The target is a TrmB family transcriptional regulator from Halobacteria, and the binder is a 118-residue nanobody.

Target sequence: MSQQLLTRAANETKPEIPTELDSTSSKLVYLYLRASGSCTIDELQASLDMQKISLYPLLKSLSKKGLVEGEGETYHLAS

Starting nanobody sequence: EVQLVESGGGLVQPGGSLTLSCAASGFTFPIVYSAWYRQAPGKKRELVAGVFKSGILIYMDSVKGRFTISRDNAKNSVYLQMNSLRAEDTAVYYCAAVSRGGKIIEYWGQGTLVTVSS

This is the structural model for those sequences.
Amino acid sequence: MSQQLLTRAANETKPEIPTELDSTSSKLVYLYLRASGSCTIDELQASLDMQKISLYPLLKSLSKKGLVEGEGETYHLAS
Amino acid sequence: EVQLVESGGGLVQPGGSLTLSCAASGFTFPIVYSAWYRQAPGKKRELVAGVFKSGILIYMDSVKGRFTISRDNAKNSVYLQMNSLRAEDTAVYYCAAVSRGGKIIEYWGQGTLVTVSS
Repeated sequence: MSQQLLTRAANETKPEIPTELDSTSSKLVYLYLRASGSCTIDELQASLDMQKISLYPLLKSLSKKGLVEGEGETYHLAS
Repeated sequence: EVQLVESGGGLVQPGGSLTLSCAASGFTFPIVYSAWYRQAPGKKRELVAGVFKSGILIYMDSVKGRFTISRDNAKNSVYLQMNSLRAEDTAVYYCAAVSRGGKIIEYWGQGTLVTVSS
């Protein structure tokens, strides 16, 4: 389990990476979507050097947690 | 052997400036994300600023406009320019990098102490 690379301390109201994200890969994808607004799976693959076979289950998991929404091949953070 | 080495920490007065540097060496695979984190006494480590391989930047709200992260790929180095420093910025600052090869691996530096005190 990776340490706090992508987690913030909770003393003030600030944008944060949800603490239920437990892998470096899921934290990285979440951070990327937060920074970019929205992107396609091809953009995630190219930007993070992650293969689609890894990205699809990750995005599905984030969607089940209510953190990400997909429209066609485009993904963004849920509001 | 992968190494991240921070430098540039020290004691500075409120309103002052510091530049932190992080030199990376020994990486076999490309770095996809570089970041600075900080940890104040009794608090959890928190993201300060990050930069993706694509050039996309992220900052925590309390440092926007005061801190600037930058990257020099030729020197394998990441910098954090900290201006208008406040007592609340006192912390150990850690450089972090994420690389991609067969799997995603996180690397951390040893940390450099920044103390903002009058």

The site on the target is mostly helical. Leu28, Leu31, Tyr32, Ala35 and Leu48 offer hydrophobic surface, Thr24, Ser25, Lys27 and Arg34 add polar groups, and a loop contributes Asp49 and Met50.

All structures and outcomes here are computed predictions, untested by experiment. Each variant is compared with the parent sequence, the best design up to that point. Residues are numbered sequentially along each chain, not by an antibody scheme.

## Glu106 to aspartate

The binder's Glu106, in CDR3, hydrogen-bonds to the target's Ser2 and Thr24 and rests against Leu5. How does binding shift with aspartate in place of Glu106?

Predicted binding hardly shifts, so the parent sequence stays. The shorter acid keeps only the bond to Thr24, suggesting that the other contacts add little.

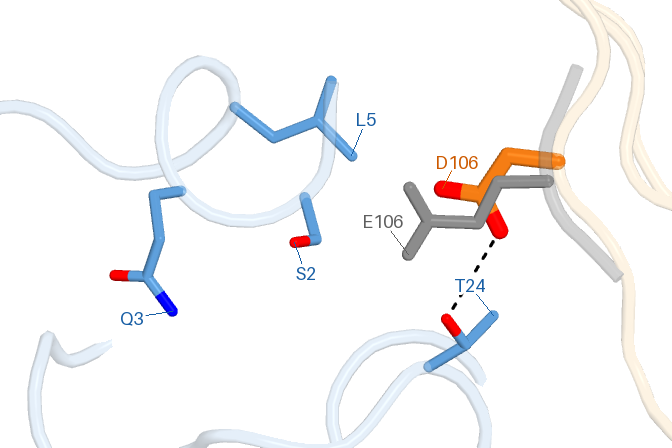
Aspartate (orange) in place of Glu106 (gray), with target residues Ser2, Gln3, Leu5 and Thr24 in blue. Each close-up shows one of several predicted models, with close polar atoms joined by dashes; the discussion ignores those that don't recur across predictions.

## Phe52 to tyrosine

In CDR2, Phe52 nestles among the target's Leu28, Leu31, Tyr32 and Leu48. What does tyrosine in place of Phe52 do to affinity?

It reduces predicted affinity, and the variant has no reliable placement on the target. The added hydroxyl may be hard to bury among such hydrophobic neighbors.

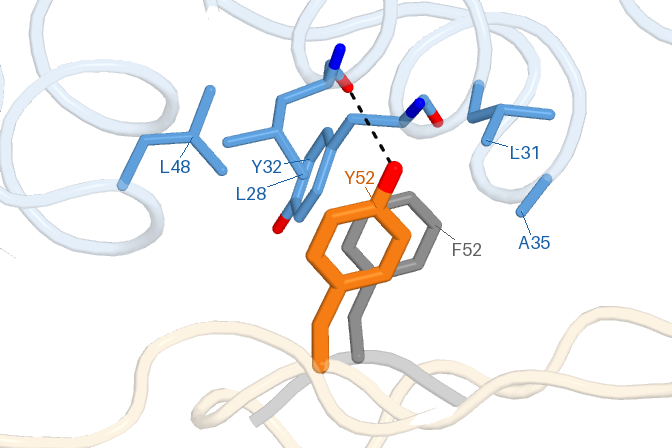
Tyrosine in place of Phe52, with target Leu28, Leu31, Tyr32 and Leu48.

## Tyr33 to valine

Tyr33, in CDR1, lies against the target's Leu28 and Leu31. Does valine in place of Tyr33 make a better binder?

No, it is predicted to make a poorer one, and the binding arrangement becomes uncertain. Valine is hydrophobic, but perhaps too short to reach the two leucines.

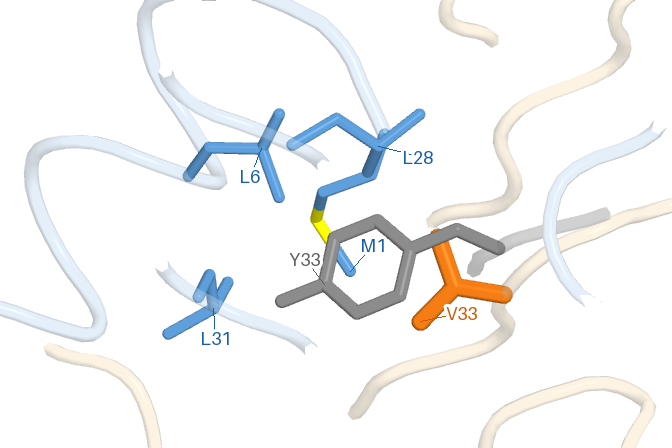
Valine in place of Tyr33, with target Met1, Leu6, Leu28 and Leu31.

## Lys53 to serine

Lys53, in CDR2, forms a salt bridge with the target's Asp49 and a hydrogen bond to the backbone of Ala46. Does serine in place of Lys53 leave binding intact?

Yes, modelled binding is essentially untouched, and the parent sequence stands. Serine only grazes target Ser47. Elsewhere, binder Ile56 loses contact with target Ser36, while binder Glu106 gains a salt bridge to target Lys27, which may offset the losses.

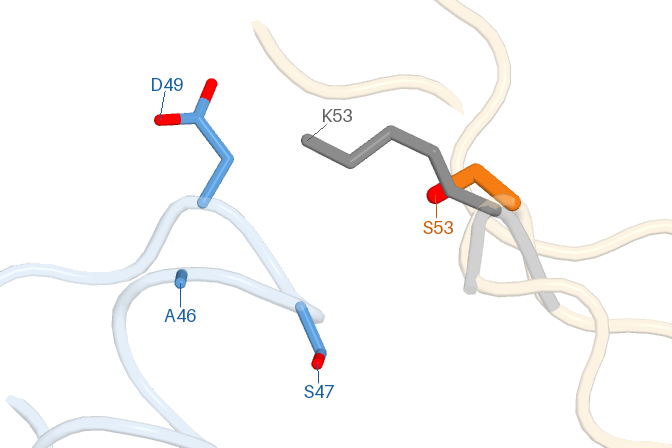
Serine in place of Lys53, with target Ala46, Ser47 and Asp49.

## Pro30 to tyrosine

Pro30, in CDR1, just brushes the target's Asp49. Does binding move with tyrosine in place of Pro30?

In the prediction it stays about level, so proline remains. The tyrosine finds no lasting contact, probably because this position is peripheral to the interface.

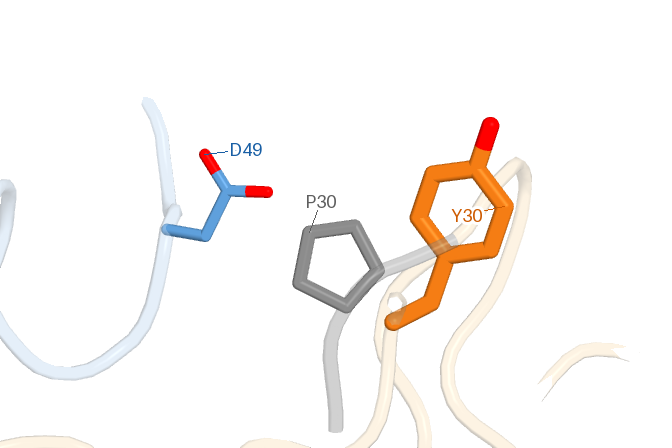
Tyrosine in place of Pro30, with target Asp49.

## Tyr33 to isoleucine

The binder's Tyr33 leans on target Leu28 and Leu31. How does isoleucine in place of Tyr33 affect affinity?

It leaves computed affinity about the same, and the edit is not kept. Isoleucine touches both leucines lightly. Set beside valine, this suggests that reach matters more here than an aromatic ring.

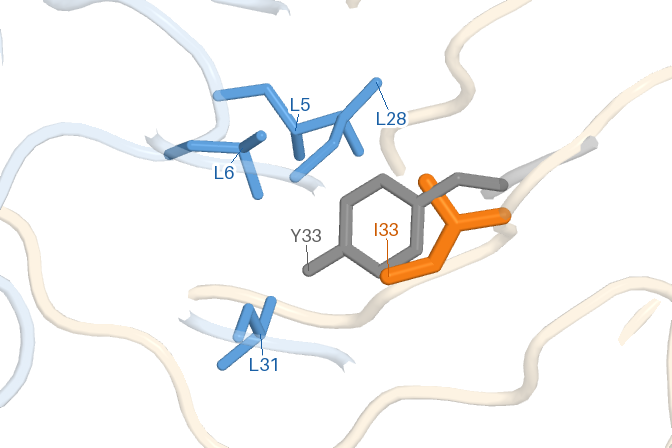
Isoleucine in place of Tyr33, with target Leu5, Leu6, Leu28 and Leu31.

## Phe52 to methionine

The ring of binder Phe52 meets target Leu28, Leu31, Tyr32 and Leu48. Is the variant with methionine in place of Phe52 a better binder than the parent sequence?

No, it is expected to bind less well, and its position on the target is unresolved. Hydrophobicity alone seems insufficient: a flexible chain may not fill the space as a flat, rigid ring does.

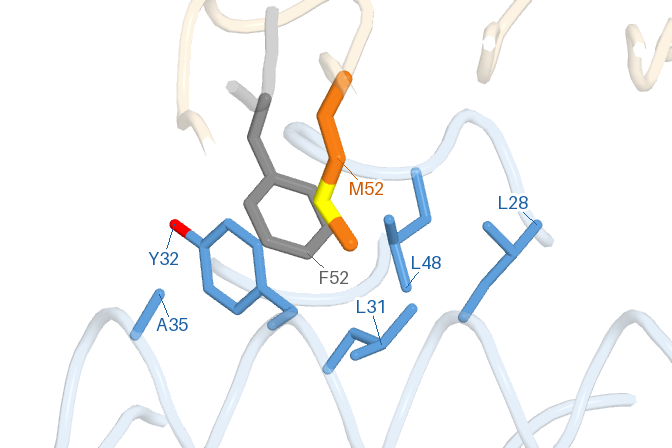
Methionine in place of Phe52, with target Leu28, Leu31, Tyr32 and Leu48.

## Phe52 to glycine

Glycine in place of Phe52 removes the binder side chain that touches those same hydrophobic target residues. Does binding hold up?

No, predicted binding is impaired, and no dependable arrangement emerges. Glycine probably leaves a gap and may also loosen CDR2, so phenylalanine stays.

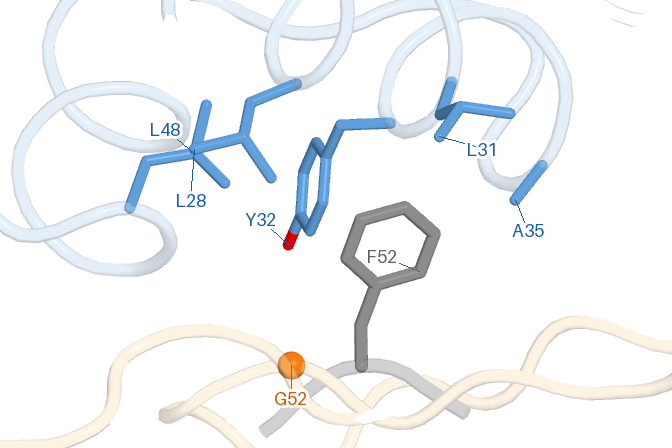
Glycine in place of Phe52, with target Leu28, Leu31, Tyr32 and Leu48.

## Val98 to alanine

Val98, in CDR3, sits against the target's Leu5 and Thr24. Which way, if any, does binding shift with alanine in place of Val98?

Predicted binding shifts sharply upward, and this variant becomes the parent sequence. Alanine itself only skims target Leu28, but the nanobody settles into a different position. Target Lys27 gains a hydrogen bond with binder Tyr37 and a salt bridge with binder Glu106, while binder Ile104 leaves target Ser25. The smaller side chain plausibly makes room for a better overall fit.

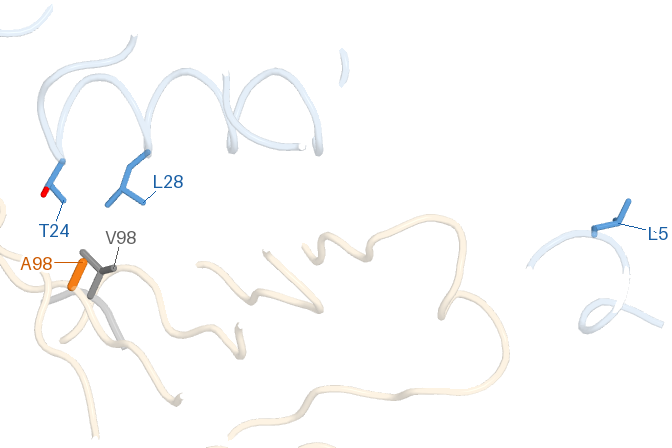
Alanine in place of Val98, with target Leu5, Thr24 and Leu28.

## Phe52 to tyrosine alongside Ala98

In the new parent sequence, Phe52 contacts target Leu31, Tyr32 and Leu48. What does tyrosine in place of Phe52 do to affinity now?

It greatly reduces predicted affinity, and again the nanobody cannot be placed with confidence. The altered fit apparently remains inhospitable to a hydroxyl.

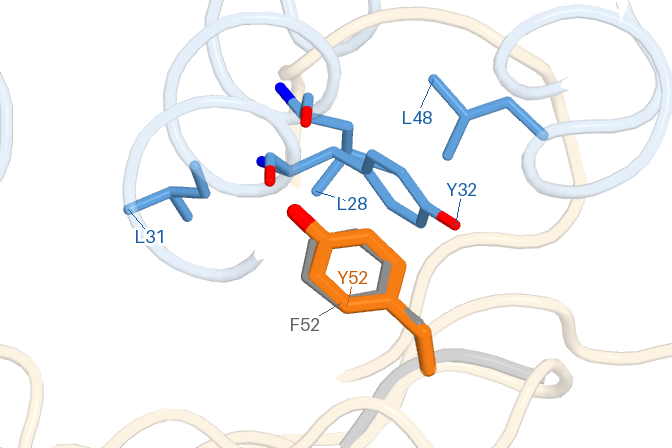
Tyrosine in place of Phe52, overlaid on the parent's pose, with target Leu28, Leu31, Tyr32 and Leu48.

## Ile105 to threonine

Ile105, in CDR3, makes only glancing contact with target Thr24. Does threonine in place of Ile105 improve on the parent sequence?

No, the two are predicted to be on par, and isoleucine stays. Threonine has no consistent partner on the target, so this side chain likely contributes little.

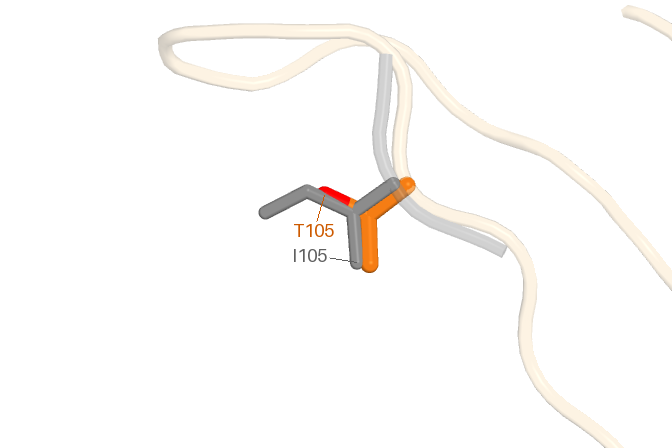
Threonine in place of Ile105, with no target residue near enough to draw.

## Ile104 to aspartate

Its CDR3 neighbor Ile104 touches target Thr24, Leu28 and Met50. Is binding preserved with aspartate in place of Ile104?

Yes, computed binding is about the same, and the parent sequence is unchanged. Aspartate lies against target Thr24 and Ser25, hydrogen-bonding to both backbones and to the serine side chain. Binder Ser54 and Arg100 gain hydrogen bonds to target Tyr32 and Ser25, respectively. However, both links to target Lys27 disappear, as does Arg100's bond to the backbone of target Asp49. The gains and losses appear to cancel.

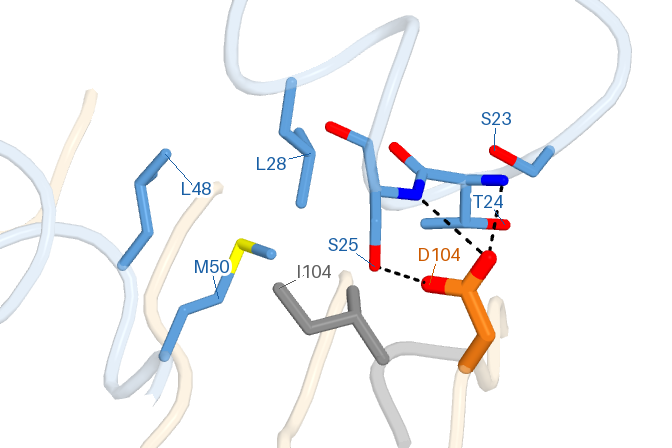
Aspartate in place of Ile104, with target Thr24, Ser25, Leu28 and Met50.

## Ile58 to alanine

Ile58, in CDR2, rests on the target's Arg34. How does binding respond to alanine in place of Ile58?

It shows no clear shift in the prediction, and the edit is dropped. Alanine makes only faint contact with target Ala35, which suggests isoleucine is contributing little here.

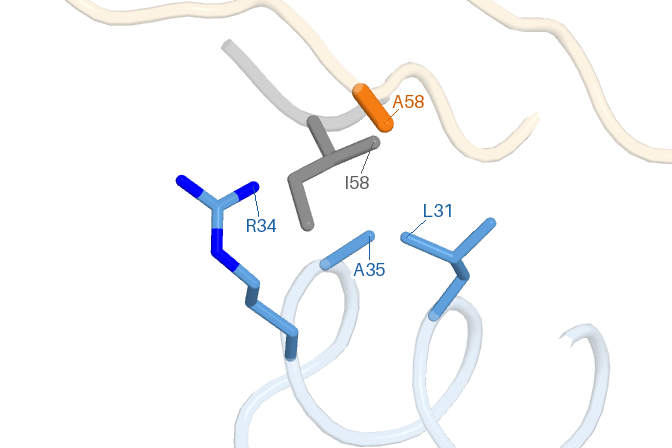
Alanine in place of Ile58, with target Leu31, Arg34 and Ala35.

## Val32 to asparagine

Val32, in CDR1, presses against target Leu48 and Asp49. What happens to affinity with asparagine in place of Val32?

Predicted affinity falls steeply, leaving no trustworthy picture of the contacts. A likely reason is the cost of stripping water from a polar amide to set it against Leu48.

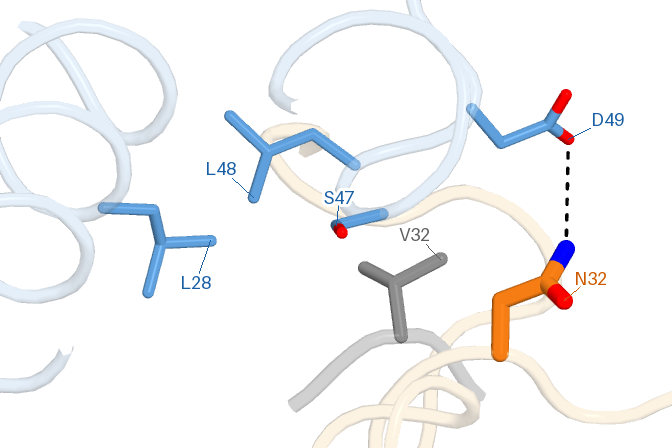
Asparagine in place of Val32, with target Leu28, Ser47, Leu48 and Asp49.

## Ile58 to leucine

Binder Ile58 still has target Arg34 as its packing partner. Does leucine in place of Ile58 give a better binder?

Yes, it is predicted to bind better and becomes the parent sequence. Leucine keeps Arg34 and also reaches target Leu31 and Ala35. The two side chains are the same size but branch differently, and leucine's shape seems to cover helical surface that neither isoleucine nor alanine uses well.

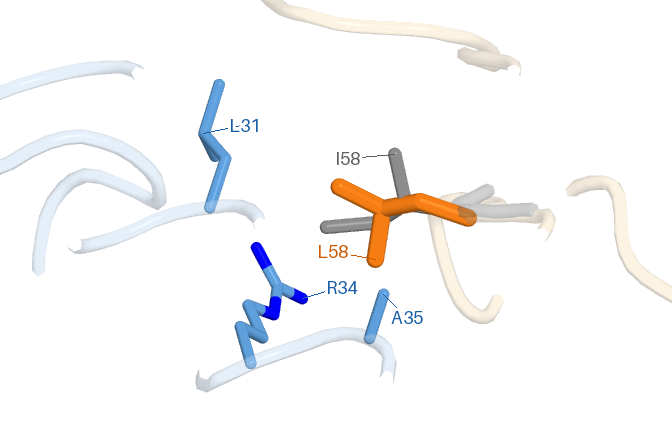
Leucine in place of Ile58, with target Leu31, Arg34 and Ala35.

## Ile104 to leucine

Back in CDR3, Ile104 contacts target Thr24, Leu28 and Met50. Does leucine in place of Ile104 leave binding intact?

Yes, and it improves predicted binding, so the edit is carried forward. Leucine touches Thr24 and Met50 but gives up Leu28, so the contacts do not explain the gain.

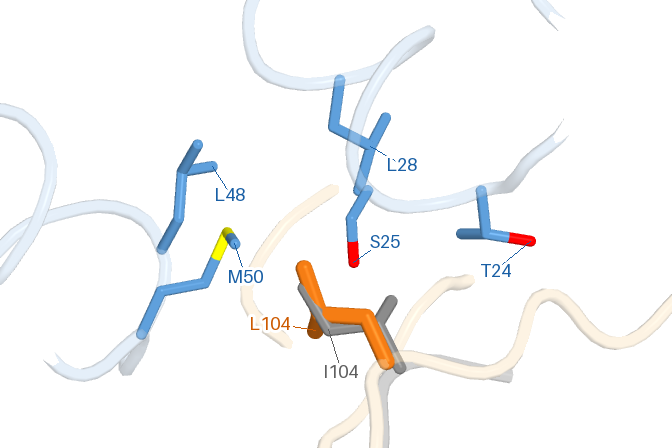
Leucine in place of Ile104, with target Thr24, Ser25, Leu28 and Met50.

## Lys53 to tyrosine

Binder Lys53 now lies against target Ser47, besides bonding to the Ala46 backbone and pairing with Asp49. How does binding shift with tyrosine in place of Lys53?

Modelled binding shifts downward, so lysine stays. Tyrosine holds no stable contact, and binder Val32 loses target Asp49, although binder Leu104 picks up target Leu28. Since serine is tolerated in an earlier parent sequence, the trouble may be the ring's bulk, or a greater reliance on lysine in the present fit.

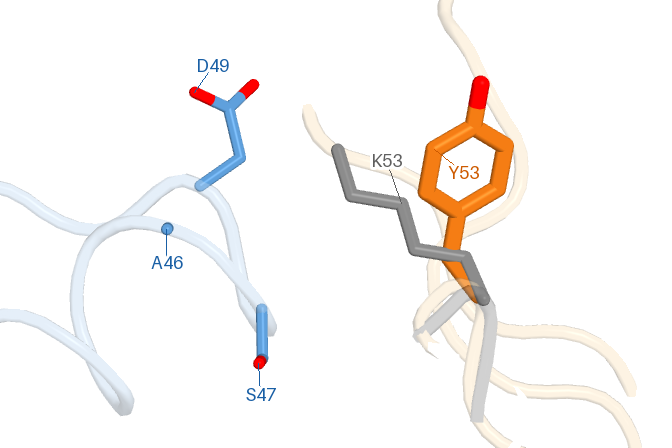
Tyrosine in place of Lys53, with target Ala46, Ser47 and Asp49.

## Arg100 to asparagine

In this parent sequence, Arg100 of CDR3 simply rests against target Asp49. Is the variant with asparagine in place of Arg100 the better binder?

Yes, it is predicted to be, and the edit is kept. Asparagine stays against Asp49 and hydrogen-bonds to the backbone of target Leu48 and Asp49. Binder Leu104 trades target Met50 for Leu28, while binder Tyr33 and Tyr37 lose contact with target Leu31 and Ile17, respectively. The short amide seems well placed to meet the backbone where helix turns into loop, which may outweigh those losses.

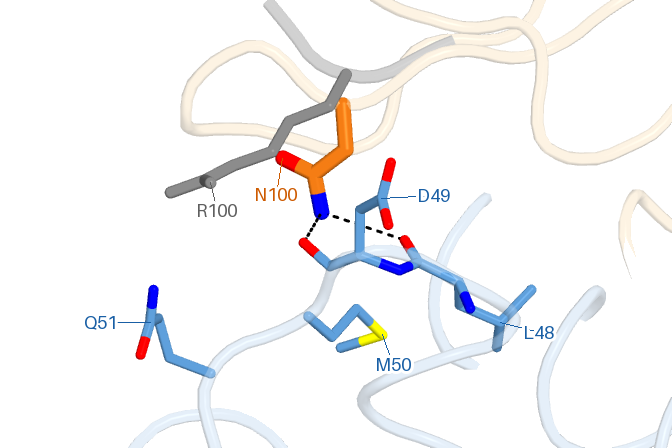
Asparagine in place of Arg100, with target Leu48, Asp49, Met50 and Gln51.

## What this target wants from a binder

The best design overall carries alanine in place of Val98, leucine in place of both Ile58 and Ile104, and asparagine in place of Arg100. It is predicted to bind far better than the start, with a confidently modelled interface.

Final nanobody sequence: EVQLVESGGGLVQPGGSLTLSCAASGFTFPIVYSAWYRQAPGKKRELVAGVFKSGILLYMDSVKGRFTISRDNAKNSVYLQMNSLRAEDTAVYYCAAASNGGKLIEYWGQGTLVTVSS

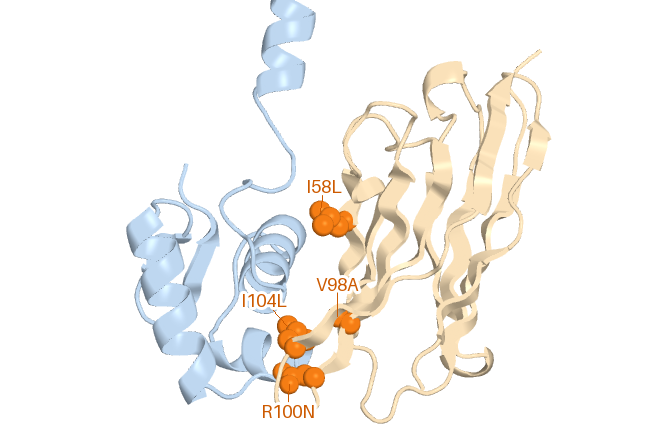
The whole final complex, with the target in pale blue, the binder in pale orange and the side chains that differ from the start as orange spheres.

The predictions favor a hydrophobic center with closely matched shapes. On the binder, that means phenylalanine at 52 against target Leu31, Tyr32 and Leu48, valine at 32 against target Leu48, and a side chain with enough reach at 33, such as tyrosine or isoleucine. They prefer leucine to isoleucine at 58 and 104, and the largest predicted gain comes from a small alanine at 98. Binder Ile56, never varied, covers target Tyr32, Ala35 and Ser36.

Around that center, the favored design makes polar links. Binder Asn100 bonds to the target backbone at Leu48 and Asp49, binder Lys53 pairs with Asp49, and binder Tyr37 and Glu106 engage target Lys27. Binder positions 30 and 105 appear indifferent to the edits tried.

The predictions argue against tyrosine, methionine or glycine at binder position 52, asparagine at 32, valine at 33 or 98, and tyrosine at 53. They favor keeping the center nonpolar and snug, with hydrogen-bonding groups where the target offers them a partner.